The target is chorismate mutase from Pseudomonas.

Target sequence: MSGDELGLLRNEIDSLDEEIIRILALRFVATSKVGAIKAAQSLDAVDPSREAAQAQRYAVLAAQYGVGTELVQKVFRAVIDEAVENHKAIRNSTPL

Starting minibinder sequence: SKESELDRLFDELLEKAKTSSEEEFRRFYEEAVRNNPQHAKALKAFFMFLMNQRKKGIFKNFQ

Every structure and every change in binding described here is a computed prediction, not a measurement.

In round 1, if K41R and F46H are made, the binder is predicted to bind far worse. In the starting design, our baseline, both positions lie on helix 3: Lys41 rests against the target's Ala40, and Phe46 covers its Ser32, Lys33 and Ala36. The variant cannot be placed reliably on the target. Trading phenylalanine for a smaller, more polar ring is a plausible cause, but the mutations are not separated, and neither is kept.

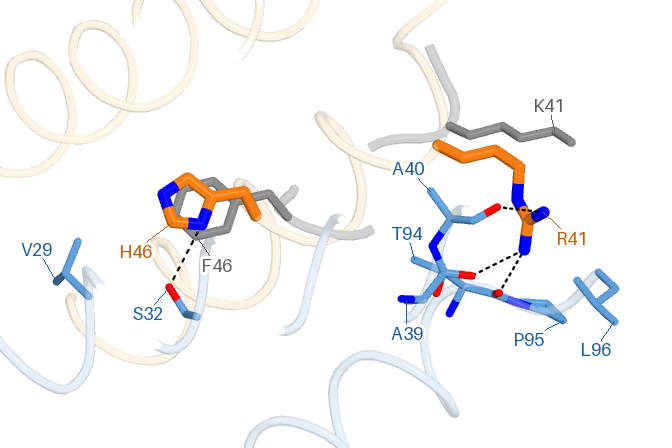
F46H and K41R, with old side chains in gray, new ones in orange, and target residues including Ser32, Ala39 and Ala40 in blue. In every panel, a dashed line is a polar contact in that particular model; the text goes by what most predictions agree on, which may be fewer bonds.

In round 2, D7I with K44N makes predicted binding weaker. Asp7, on the binder's helix 1, forms a salt bridge with the target's Lys33, whereas uncharged isoleucine only grazes it. Binder position 44 hardly reaches the target's Thr94 before or after, so the lost charge pair is the likelier explanation. The baseline stands.

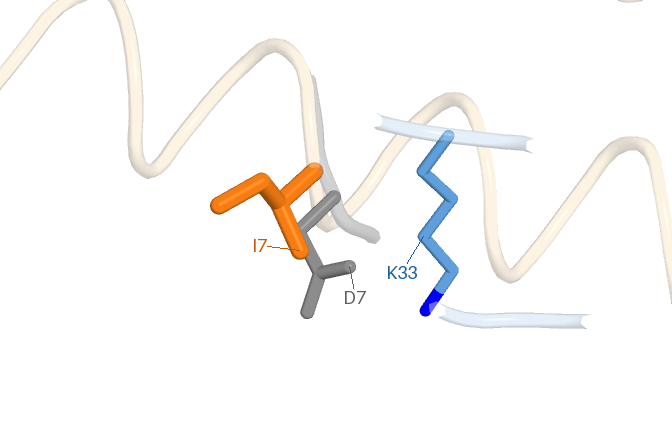
D7I beside the target's Lys33.

After A45Y and M48K in round 3, the binder shows a predicted gain in affinity over the baseline. On helix 3, Ala45 meets the target's Ala36 and Thr94, while the larger tyrosine spreads across Ala36, Ala39, Ala40 and Ile90. Binder Met48 lies against the target's Ser93 and Thr94; lysine instead reaches Ile90 and Leu96 and donates a hydrogen bond to the Thr94 backbone. The binder's Tyr29 and Phe47 also pick up the target's Leu96, although Phe10 and Phe49 give up some contact. Broader coverage of nonpolar surface probably helps, but the credit cannot be divided. Both mutations enter the baseline.

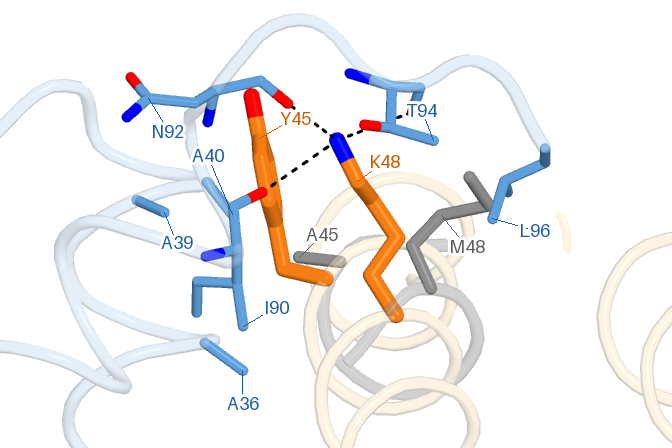
A45Y and M48K among target residues including Ala36, Ala39, Ile90, Thr94 and Leu96.

In round 4, if F10K and F49L are made, the binder is expected to bind far worse. Its Phe10, on helix 1, leans on the target's Lys33 and Ile37, and its Phe49, on helix 3, on Ser32 and Asn86. The variant has no dependable binding mode to inspect. We can infer that removing both rings costs packing, and that a new lysine may be repelled by the target's Lys33. The pair is dropped.

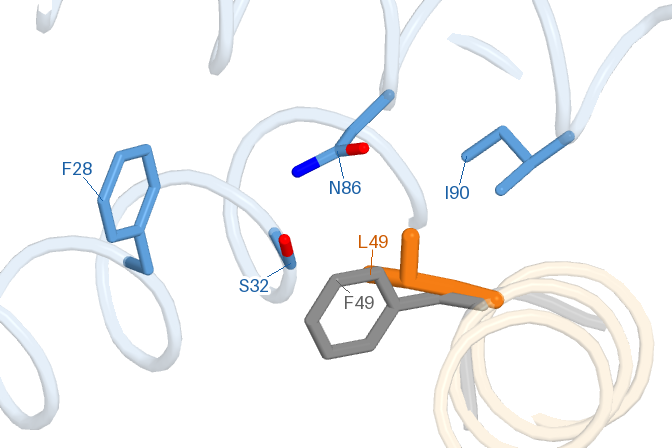
F49L, overlaid on the earlier design's pose, with the target's Phe28, Ser32, Asn86 and Ile90.

In round 5, A42D makes predicted binding much weaker. The binder's Ala42, on helix 3, only brushes the target's Ala36 and Ala40, yet with aspartate there no convincing complex emerges. A carboxylate in this spot would probably shed water without finding a polar partner, so a position with little contact can still be restrictive. Alanine stays.

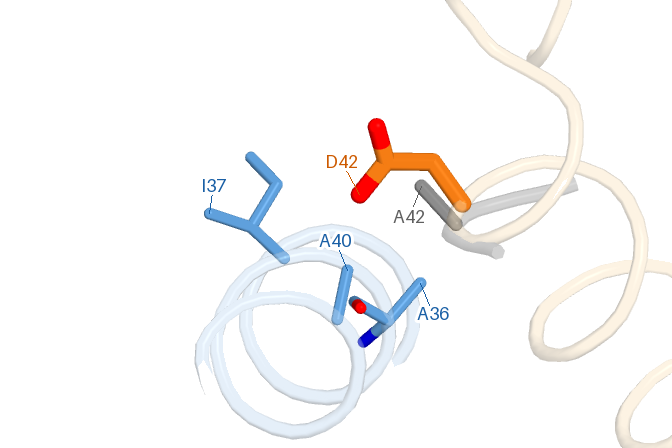
A42D facing the target's Ala36, Ile37 and Ala40.

After N52M in round 6, the binder gains predicted affinity over the baseline. Its Asn52, further along helix 3, scarcely reaches the target's Ala89, whereas methionine settles against both Ala89 and Ile90. A flexible hydrophobic chain plausibly suits these nonpolar residues better than a short amide does. Binder Tyr29 loses its contact with the target's Leu96, but the mutation is carried forward.

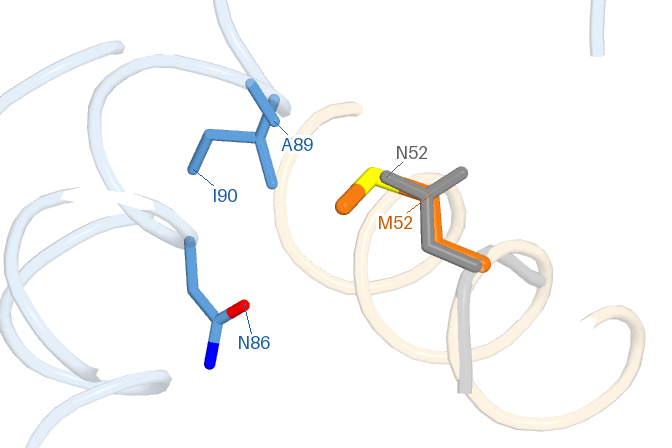
N52M next to the target's Asn86, Ala89 and Ile90.

In round 7, if K55Y is made, the binder is predicted to bind worse. Neither side chain at this helix 3 position holds a consistent contact with the target. Elsewhere, binder Met51 meets the target's Leu96, and binder Lys48 loses a hydrogen bond to the target's backbone at Asn92. These indirect shifts do not clearly explain the result. Lys55 is retained.

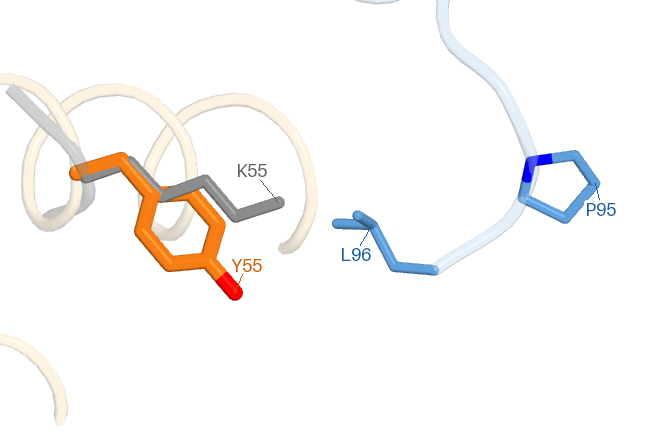
K55Y with the target's Pro95 and Leu96.

In round 8, combining D11P, A42L and F46I makes computed binding far weaker. In the baseline, binder Asp11 pairs with the target's Lys33, Ala42 sits close to its Ala36 and Ala40, and Phe46 covers its Ser32, Lys33 and Ala36. The variant's placement is too uncertain to read. Proline removes a charge and may disrupt helix 1, leucine may crowd the interface, and isoleucine lacks a flat ring. Any of these could contribute, and none is kept.

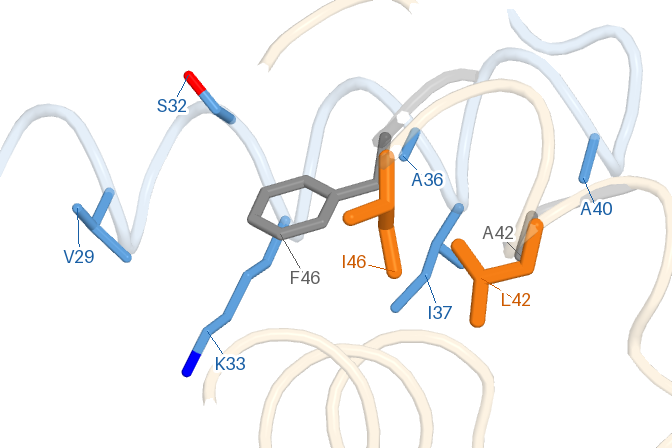
F46I and A42L, overlaid on the earlier design's pose, with target residues including Ser32, Lys33, Ala36 and Ala40.

After F47W, F49Y and M52Q in round 9, the binder shows a predicted loss in affinity. Its Trp47 gives up the contact that Phe47 makes with the target's Leu96. Binder Tyr49 stays against the target's Ser32 and Asn86 and adds a hydrogen bond to Ser32, while Gln52 bonds to the backbone of the target's Ala89 but lets go of Ile90. New hydrogen bonds must compete with water, and here they apparently fail to repay the lost hydrophobic packing. The baseline is unchanged.

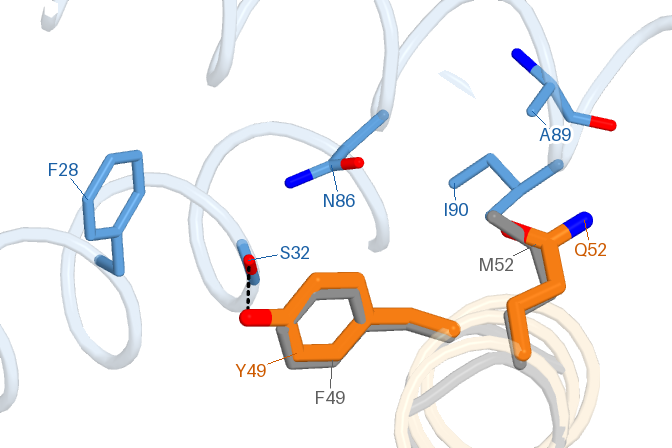
F49Y and M52Q near the target's Phe28, Ser32, Asn86, Ala89 and Ile90.

In round 10, if F46L is made, the binder is expected to bind far worse. Phenylalanine spans the target's Ser32, Lys33 and Ala36, but leucine reaches only Ser32. The binder's Lys48 also loses hydrogen bonds to the target backbone. Because this mutation comes alone, it shows that position 46 matters in itself, and it suggests that hydrophobicity is not enough without the breadth of the ring. Phe46 remains.

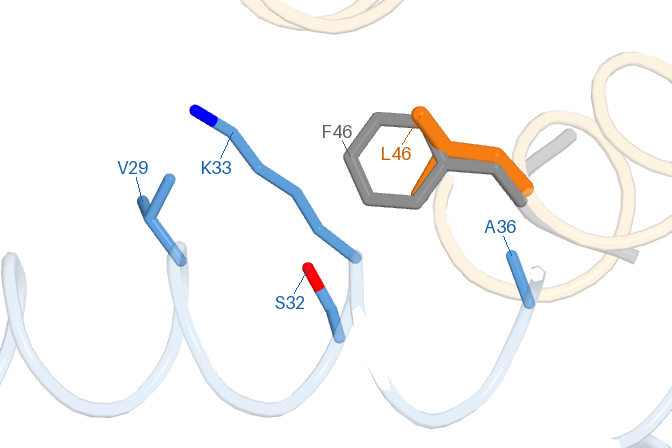
F46L with the target's Val29, Ser32, Lys33 and Ala36.

In round 11, Y29F makes essentially no difference to predicted binding. The mutation removes a hydroxyl from the binder's helix 2, where neither ring maintains contact with the target. Other contacts shuffle a little: binder Phe10 regains the target's Ala36, and binder Met51 replaces Phe47 against the target's Leu96. The baseline keeps tyrosine.

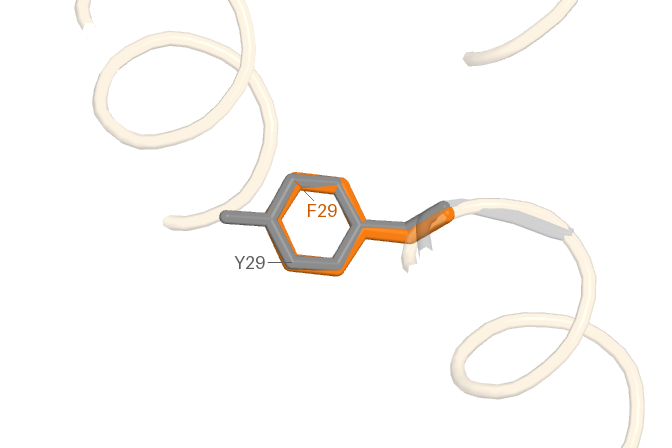
Y29F, with no target residue near enough to be drawn.

After F10W and F49Y in round 12, the binder shows a large loss in predicted affinity. Its Trp10 keeps the target's Lys33 and Ile37 and adds Ala36, while its Tyr49 meets Ser32 and Asn86 just as phenylalanine does. However, binder Leu6 loses the target's Ile37, and Phe46 loses the target's Ala36. The bulky indole may displace its neighbours, though a cost from the tyrosine cannot be excluded. Both are discarded.

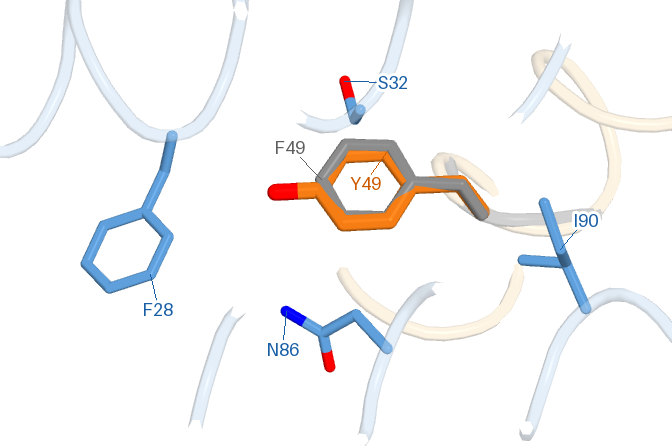
F49Y beside the target's Phe28, Ser32, Asn86 and Ile90.

In round 13, if Y29F, F49W and M51L are made, the binder is predicted to bind better. Where Phe49 reaches only the target's Ser32 and Asn86, tryptophan also covers its Phe28, Val29 and Ile90 and forms a hydrogen bond with Ser32. Binder Phe29 merely skims the target's Leu96, and position 51 has no lasting contact either way. Binder Phe10 regains the target's Ala36, while Met52 cedes its Ile90. Since Y29F alone is neutral, the broad indole is the likeliest source of the gain, although it is not isolated. All three mutations join the baseline.

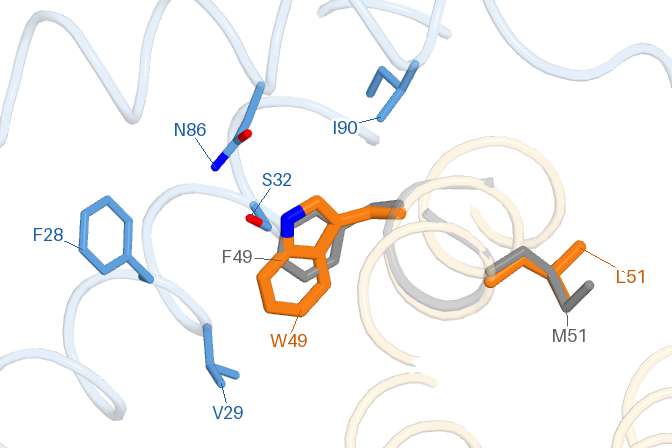
F49W and M51L with the target's Phe28, Val29, Ser32, Asn86 and Ile90.

In round 14, K41M with W49A makes modelled binding much weaker. Binder Met41 rests on the target's Ala40 as lysine does. Ala49, by contrast, retains only the target's Ile90 out of the whole patch under the tryptophan, and the indole's hydrogen bond is gone. New contacts, including a salt bridge from binder Lys56 to the target's Glu82, do not compensate. The missing ring is the probable cause, and the baseline stands.

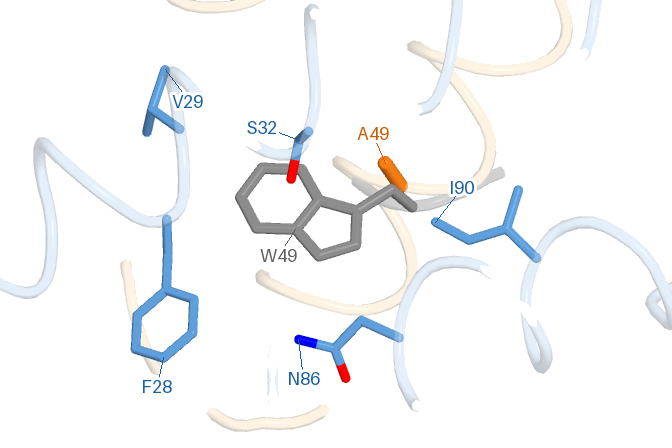
W49A opposite the target's Phe28, Val29, Ser32, Asn86 and Ile90.

After A42K in round 15, the binder loses predicted affinity relative to the baseline. Lysine makes more contact than alanine, lying along the target's Ile37 and Ala40. Yet the binder's Phe10, Lys48 and Trp49 lose the target's Ala36, Ile90 and Phe28, respectively. A long side chain here seems to act as a wedge, gaining contact locally while disturbing the fit elsewhere. Ala42 is kept.

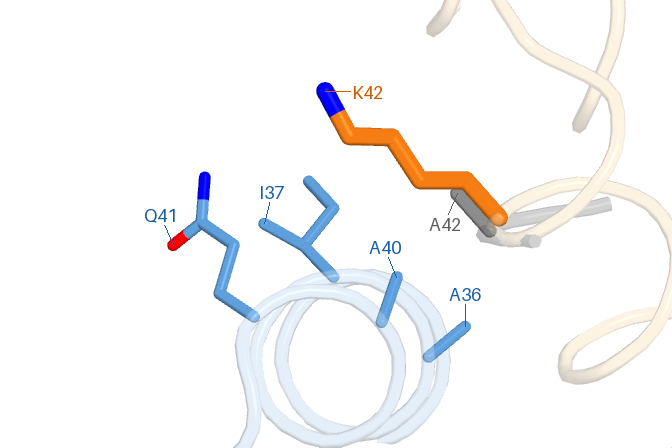
A42K near the target's Ala36, Ile37, Ala40 and Gln41.

In round 16, if A42Y, F46T and K48D are made, the binder is expected to bind far worse. Its Tyr42 presses on the target's Ala36 and Ile37, but Thr46 keeps only a glancing contact with Ala36. Binder Asp48 holds the target's Ile90 while losing Leu96 and the bond to the Thr94 backbone. Binder Phe10 also shifts toward the target's Val29 and Ser32. Round 10 suggests that losing Phe46 could account for much of this outcome. None of the mutations is adopted.

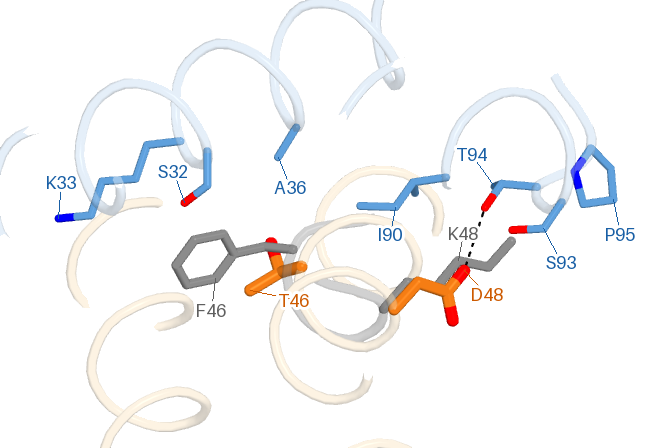
K48D and F46T with target residues including Ser32, Lys33, Ala36, Ile90 and Thr94.

In round 17, the set D7N, A42L and Y45H makes predicted binding far weaker. No trustworthy complex is obtained, so we reason from the baseline. Asparagine cannot keep binder Asp7's salt bridge to the target's Lys33, leucine adds bulk where alanine fits, and histidine offers less surface for the target patch that includes Ala36, Ala39, Ile90 and Arg91. Their separate costs are unknown, and the set is dropped.

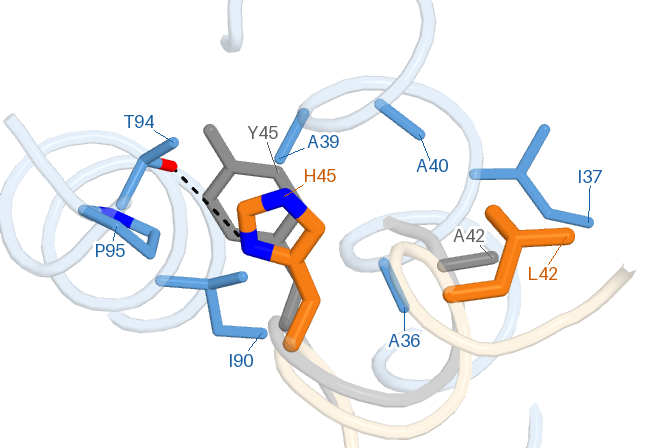
Y45H and A42L with target residues including Ala36, Ile37, Ala39, Ala40 and Ile90.

After V33T in round 18, the binder's predicted affinity is about level with the baseline. This helix 2 position does not consistently engage the target with either residue, and threonine resembles valine in shape, which probably explains the tolerance. Valine stays.

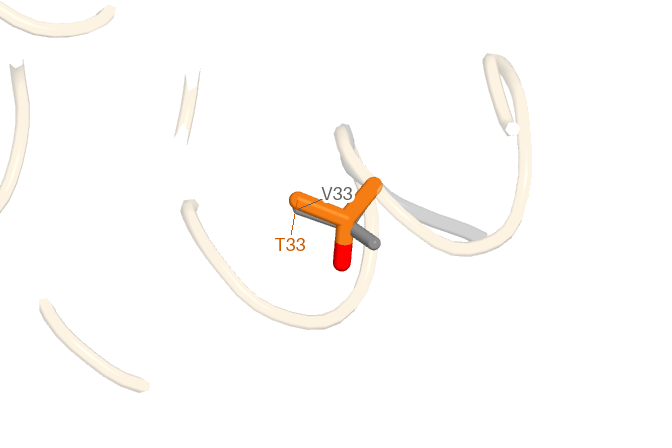
V33T, with no target residue close enough to appear.

In round 19, if F29L, Y45F and K48D are made, the binder is predicted to bind worse. Its Leu29 loses a faint contact with the target's Leu96, while Phe45 keeps all of tyrosine's target partners and adds Thr94 and Leu96. Binder Asp48 leaves the target's Ile90 and Leu96 for Ser93, and replaces lysine's bond to the Thr94 backbone with a different hydrogen bond to that residue. The short acidic side chain is a reasonable suspect, but the other mutations may contribute. The baseline is retained.

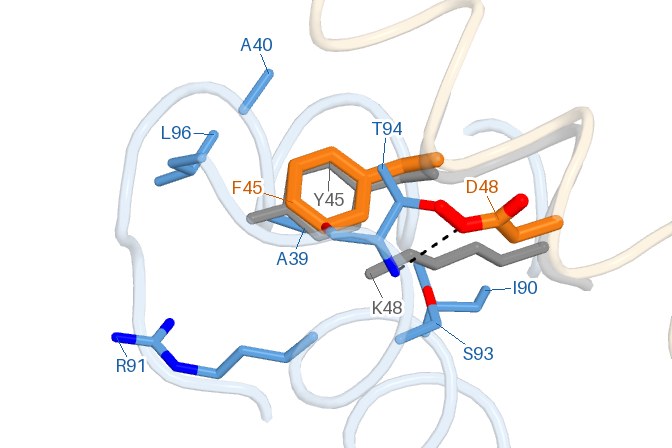
Y45F and K48D among target residues including Ala39, Ile90, Ser93, Thr94 and Leu96.

The best design overall is the baseline from round 13, carrying Y29F, A45Y, M48K, F49W, M51L and N52M. It is predicted to bind far better than the starting design, and its interface is modelled with confidence.

Final sequence: SKESELDRLFDELLEKAKTSSEEEFRRFFEEAVRNNPQHAKALKYFFKWLLMQRKKGIFKNFQ

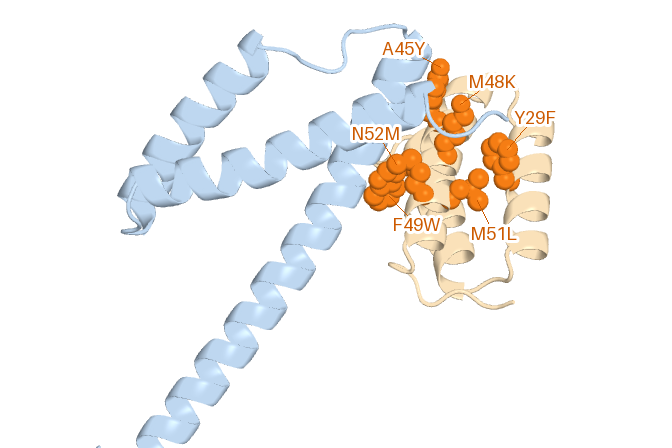
The whole final complex, with the target in pale blue, the binder in pale orange, and side chains that differ from the start as orange spheres.

Against this target, the predictions favor an aromatic face on the binder's helix 3. Tyr45 covers the target's Ala36, Ala39, Ala40, Ile90 and Arg91. Phe46 lies over its Ser32, Lys33 and Ala36. Trp49 spans its Phe28, Val29, Asn86 and Ile90 and hydrogen bonds to Ser32. Of these rings, only Phe46 is tested by a lone mutation. Around them, the favored choices are a small alanine at 42, a hydrophobic methionine at 52 beside the target's Ala89, and a lysine at 48, long enough to lie on the target's Ile90 and Leu96 while bonding to its backbone.

On the binder's helix 1, the best model keeps Leu6, Phe10 and Leu14 as a hydrophobic strip along the target from Val29 to Ile37, with acidic Asp7 and Asp11 paired to the target's Lys33.

The predictions argue against charge or bulk at binder position 42 and against smaller side chains at 46. With less certainty, because the mutations come in groups, they also disfavor shrinking 49, replacing Phe10, removing the acids at 7 and 11, placing aspartate at 48, or putting glutamine at 52. Extra contacts and hydrogen bonds are not sufficient in themselves: the predictions favor those that extend the nonpolar fit while leaving the aromatic rings well seated.